Editing a minibinder against a beta-N-acetylhexosaminidase

The starting design is a 68-residue minibinder that lays two helices against a beta-N-acetylhexosaminidase from Thermodesulfobacteriaceae. All structures and binding changes here are computed predictions, not measurements.

Target, possibly one domain of the enzyme: MFKTIGQVFLVKPGSLSAEEKELYRDLQFTNFIFFKEHFQEDFPEFLDRLKASVDSFNFLAIDQEGGRVCRIPGEFPSPLEISLNYQKNKDLSLVKKWAQSLAKTVVEKGLNLNLAPVVDLAGEEAPEFLRSRTLGNDPELVKFLGEIFISEHKKQGCFCCVKHFPGLDEVTIDPHKDLPEKEKINSSSLEVFRFFAEKGVPFFMTTHLIVKSLDVLPATFSLKVIKLLRDNLGFKGCIITDDLNMGALGKWELSERIVLSLASGHNFLIFCGTFEELAYHLFEIKTEIEKSPTLRERLSESFYVLDRVKRWIYE

Starting design: DDDDDDDDNEELIKEFNREWKDFKKFYKDFQEKVKEKGGSEDIEKMRREFFRMLRRLLRMYEEIYSRQ

On binder helix 1, Phe16 and Trp20 meet target Phe283, while Phe23, Lys24 and Tyr27 gather around target Tyr280. Helix 2 sets leucines and Tyr61 against the same Phe283, fits Phe51 between target Leu23 and Phe275, and pairs arginines with target Glu19, Glu22, Asp26 and Glu276. Each variant is made from and compared with the best design so far, called the template.

Is binding to the target preserved in the Asp29Glu variant?

Prediction: Yes, essentially preserved. This helix 1 position has no lasting target contact with either acid, so the extra length probably matters little. The template stays.

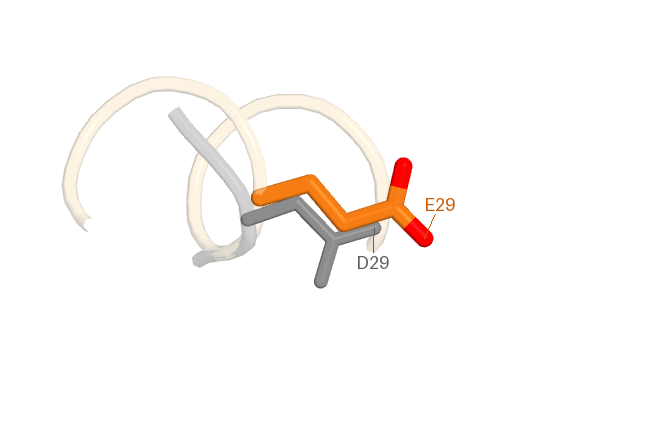
Asp29Glu, with the old side chain gray and the new one orange; target residues, blue in close-ups, are too distant to appear here. Dashes in these pictures mark polar contacts in a single prediction; the text follows the consensus of the predictions, so the two can differ.

If the binder carried Leu54Glu/Leu57Ile/Glu62Arg, would its binding get stronger?

Prediction: No, it would weaken greatly. On helix 2, Leu54 rests against target Ala279 and Phe283, Leu57 also meets Phe283, and Glu62 grazes target Lys3. The variant cannot be placed reliably, so its contacts are unknown. Burying a charge at 54 is a plausible cause, though the edits are not tested separately. None is kept.

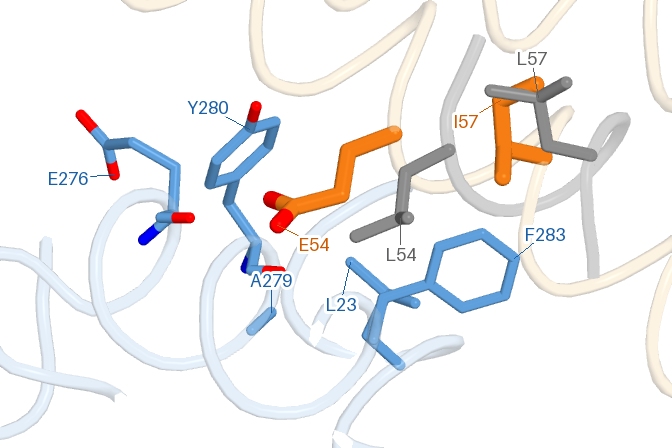
Leu54Glu/Leu57Ile near target Ala279, Tyr280 and Phe283.

What is the verdict on Leu54Arg/Leu58Phe/Tyr61Gln: tighter, looser, or the same binding?

Prediction: Much looser. Arg54 trades leucine's nonpolar contacts for a salt bridge with target Asp26. Further along helix 2, Phe58 keeps target Phe283 and adds Lys286, while Gln61 leaves target Phe283 and Glu290 and hydrogen-bonds to Lys286 and Thr287. The new polar links apparently fail to repay the thinner cover over Phe283. The template stands.

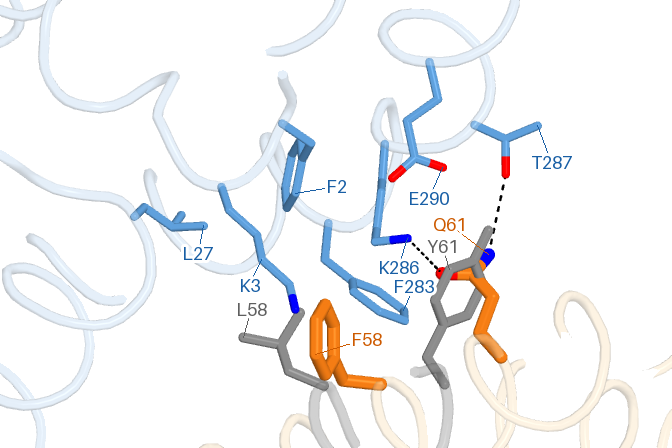
Leu58Phe/Tyr61Gln near target Phe283, Lys286, Thr287 and Glu290.

True or false: relative to the template, would Lys21Gly/Lys25Glu/Phe51Tyr favor binding?

Prediction: True. Tyr51 on helix 2 keeps phenylalanine's contacts with target Glu19, Glu20, Leu23, Phe275 and Glu276, and adds a hydrogen bond to Glu276. A ring with a polar tip seems suited to this partly acidic site. Positions 21 and 25 on helix 1 stay off the target but could contribute indirectly, since nearby Tyr27 now reaches target Glu277 and His281. All three edits enter the template.

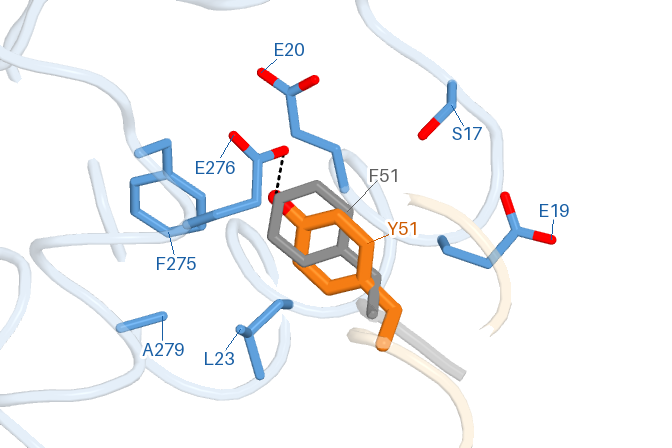
Phe51Tyr among target Glu19, Glu20, Leu23, Phe275 and Glu276.

Would Tyr27His be expected to raise or lower binding relative to the template?

Prediction: Lower it sharply, most likely. Tyr27 on helix 1 spans target Glu277, Tyr280 and His281, whereas histidine retains only Tyr280. Binder Trp20 also loses target Glu284. The smaller, more polar ring probably covers this patch too poorly, and tyrosine stays.

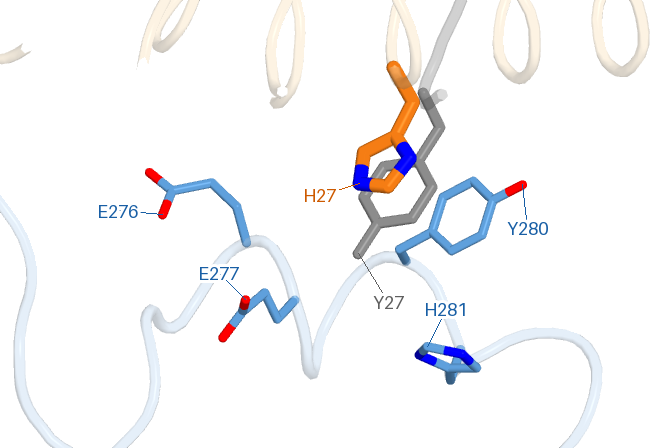
Tyr27His facing target Glu277, Tyr280 and His281.

What is the binding consequence of Phe23Leu/Phe30Leu?

Prediction: Improvement. On helix 1, binder Leu23 only brushes target Tyr280, where phenylalanine sat firmly, and Leu30 preserves the contact with target Glu276. These contacts alone do not explain the gain. Smaller side chains may let the helices settle, as binder Lys24, Glu44 and Arg48 regain target Tyr280, Ser15 and Ser17, respectively. Both edits are carried forward.

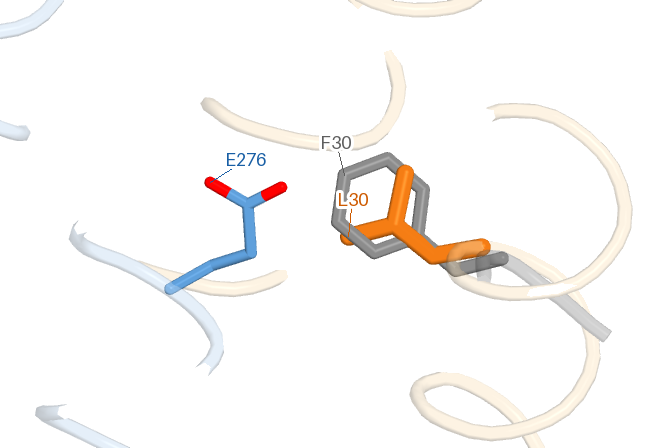
Phe30Leu beside target Glu276.

Is binding preserved in the Tyr27Trp/Leu57Phe variant?

Prediction: No, it is greatly reduced. Trp27 holds target Glu277 and Tyr280 but loses His281. Phe57 meets target Phe283 as leucine did, yet binder Phe16 loses that ring. Extra bulk at either position may disturb the fit, and neither edit is kept.

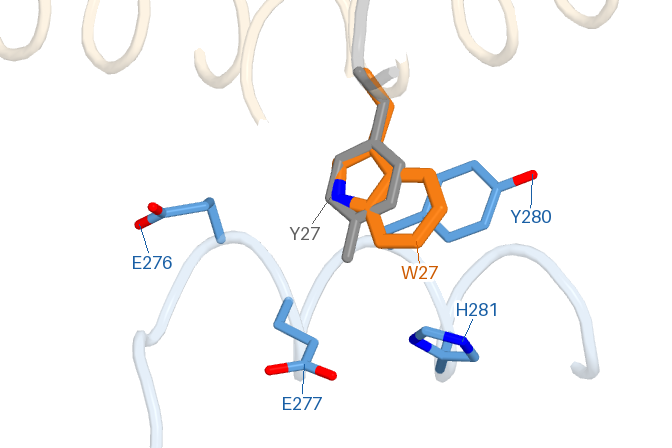
Tyr27Trp beside target Glu277, Tyr280 and His281.

If the binder carried Leu23Lys/Leu30Met, would it bind more strongly?

Prediction: No, binding would be far weaker. Lys23 gives up leucine's faint contact with target Tyr280, while Met30 still meets target Glu276. Along the same helix, Phe16 loses target Phe283 and Tyr27 loses target His281. This suggests a shift of helix 1 that new polar links to target Glu284 cannot offset. The leucines remain.

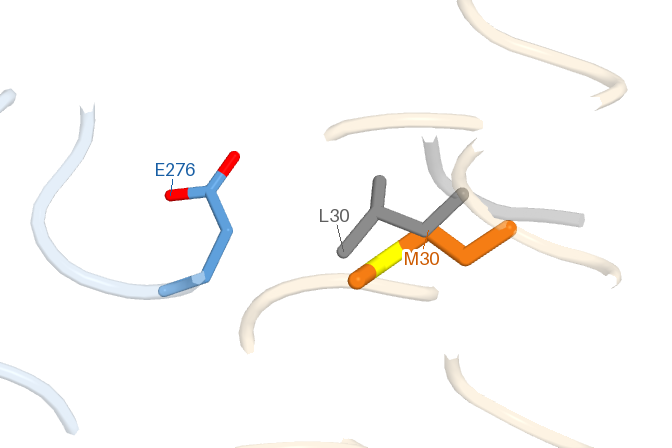
Leu30Met next to target Glu276.

Does Tyr65Val give tighter, looser, or the same binding?

Prediction: About the same. Neither side chain, near the end of helix 2, engages the target steadily. Binder Glu62 loses both an attraction to target Lys286 and a repulsion from target Glu290, which may cancel. The template is unchanged.

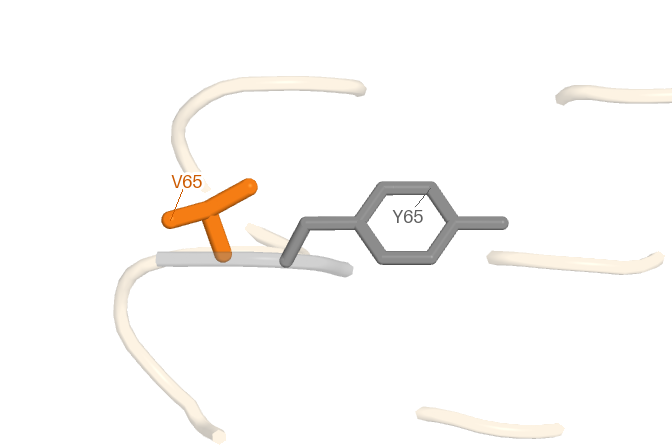
Tyr65Val, with no target residue near enough to show.

True or false: would Tyr27Ile/Arg55Lys favor binding over the template?

Prediction: False; it would disfavor binding. Ile27 touches target Glu276 and Tyr280 but gives up Glu277 and His281. Lys55 on helix 2 keeps arginine's salt bridges with target Glu22 and Asp26, yet no longer lies against target Leu23. Either loss of packing could be responsible, and both edits are dropped.

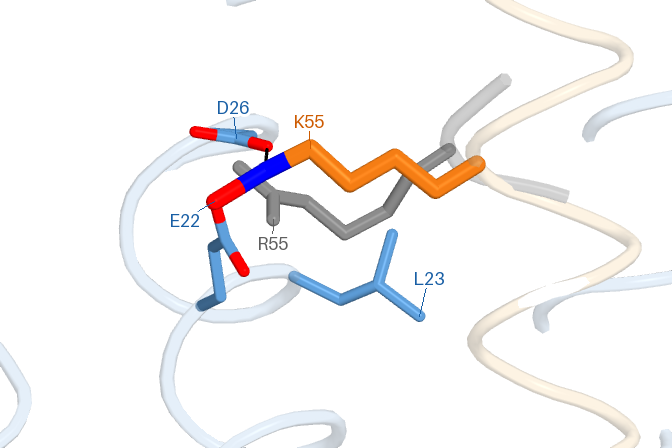
Arg55Lys facing target Glu22, Leu23 and Asp26.

Would Phe50Met/Arg55Phe/Tyr61His be expected to raise or lower binding?

Prediction: Lower it, most likely. On helix 2, Met50 preserves contact with target Glu276 and Tyr280, and His61 moves a hydrogen bond from target Thr287 to Lys286. Phe55 touches target Glu22 and Asp26 but cannot pair with their charges, a plausible cost that this variant does not isolate. The template stays.

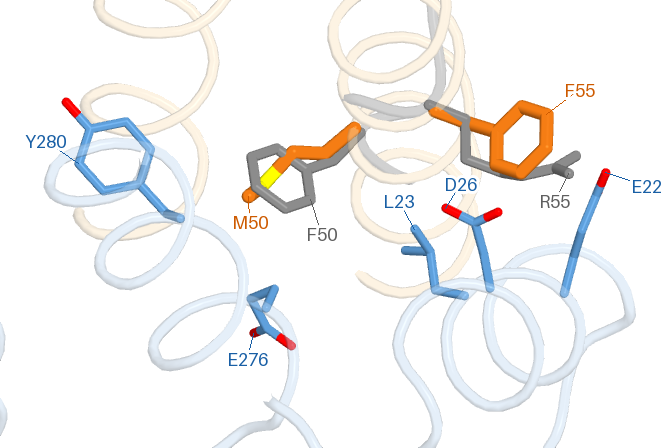
Phe50Met/Arg55Phe near target Glu22, Asp26, Glu276 and Tyr280.

Which verdict describes the binding consequence of Val34Lys?

Prediction: Improvement. Valine on helix 1 scarcely reaches target Glu276. Lysine forms a salt bridge with it and a hydrogen bond to target Thr274, so length and positive charge appear to suit this acidic edge. Binder Glu62 also switches its salt bridge from target Lys286 to Lys3. Lys34 joins the template.

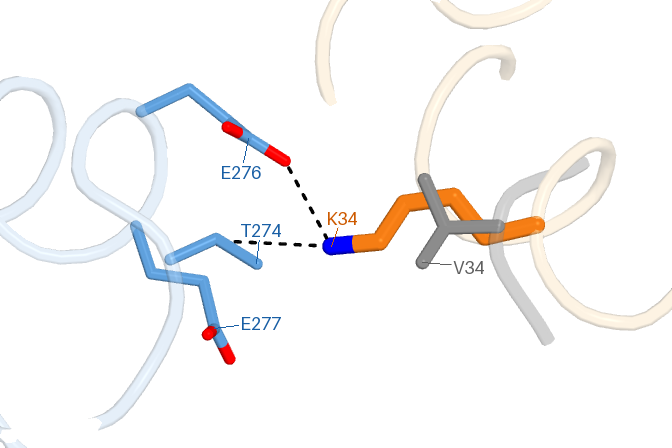
Val34Lys near target Thr274, Glu276 and Glu277.

Is binding preserved with Phe16Leu/Arg55His?

Prediction: No, it is reduced. Leu16 on helix 1 loses phenylalanine's contact with target Phe283. His55 still lies against target Glu22 and Leu23, but replaces arginine's salt bridges with hydrogen bonds to target Asp26 and the Glu19 backbone. Lost ring packing and lost charge pairing may both count. Neither edit is retained.

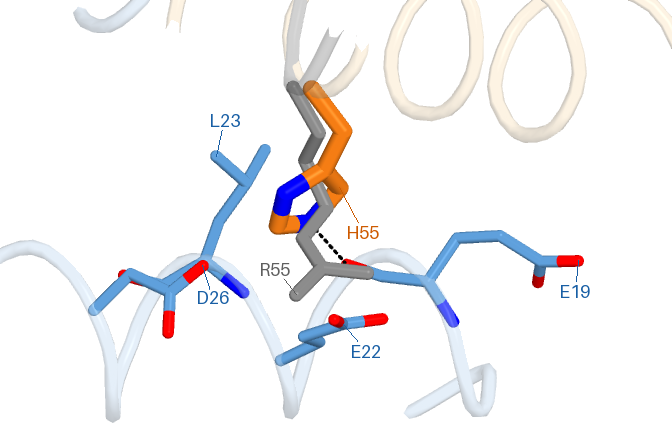
Arg55His among target Glu19, Glu22, Leu23 and Asp26.

If the binder carried Trp20Leu/Asp29Glu/Gln31Met, would binding strengthen?

Prediction: No, it would weaken instead. Trp20 on helix 1 stretches across target Tyr280, Phe283 and Glu284, while leucine merely skims Phe283. Position 29 stays off the target, and position 31 grazes target Glu276 before and after. Losing the broad ring is thus the likeliest cause, though unproven. The template stands.

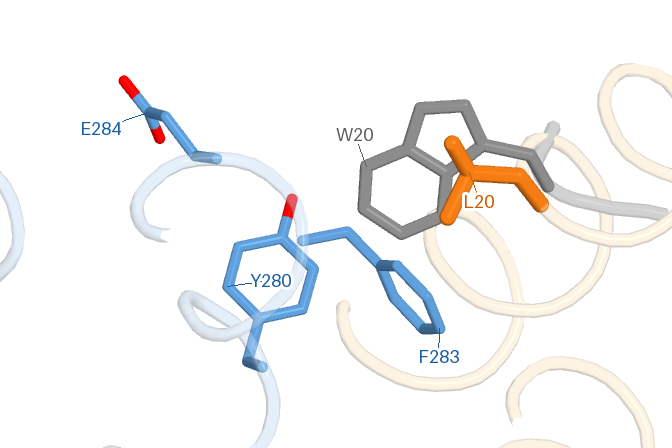
Trp20Leu opposite target Tyr280, Phe283 and Glu284.

What is the verdict on Tyr27Leu/Glu62Thr: tighter, looser, or the same?

Prediction: Much looser. In the template, Tyr27 covers target Glu276, Glu277, Tyr280 and His281, and Glu62 pairs with target Lys3. No dependable bound arrangement emerges, so new contacts cannot be read. The result fits the earlier replacements of Tyr27, although removing the charge at 62 may contribute. Both edits are discarded.

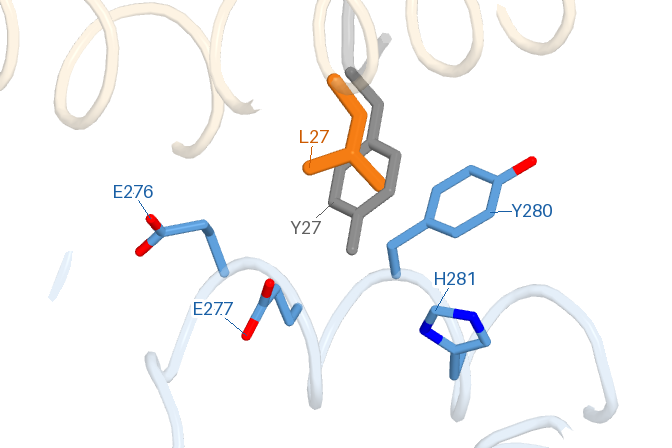
Tyr27Leu with target Glu276, Glu277, Tyr280 and His281.

The best design overall carries Lys21Gly/Phe23Leu/Lys25Glu/Phe30Leu/Val34Lys/Phe51Tyr. It is predicted to bind far better than the start, with a confidently modelled interface.

Final design: DDDDDDDDNEELIKEFNREWGDLKEFYKDLQEKKKEKGGSEDIEKMRREFYRMLRRLLRMYEEIYSRQ

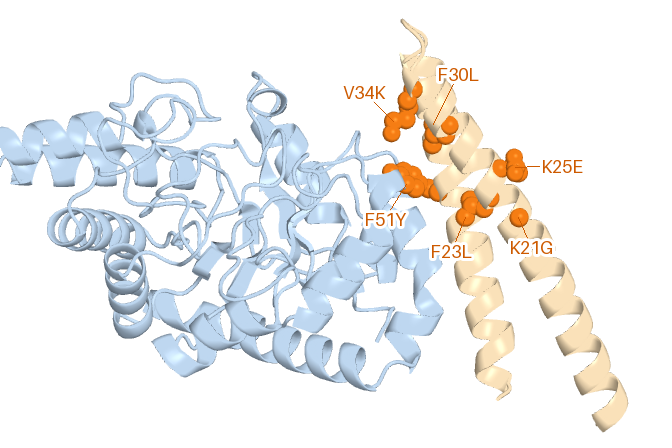
The final complex, with the target pale blue, the binder pale orange and the side chains that differ from the start as orange spheres.

The predictions favor a binder that covers target Tyr280 and Phe283 with aromatic and nonpolar side chains. Tyrosine at binder position 27 has the clearest support, as none of its replacements is seen to reach target His281. Evidence from combined edits also favors Phe16, Trp20, Tyr51 and leucines at 23, 30, 54 and 57. Around this core, long positive side chains suit the target's acids: Lys34 for Glu276, and probably Arg55 for Glu22 and Asp26.

The edits at binder positions 29 and 65 make little predicted difference. The predictions advise against replacing Tyr27 and, less certainly, against putting charge at 23 or 54, shrinking the rings at 16 and 20, or trading nonpolar cover for new polar bonds.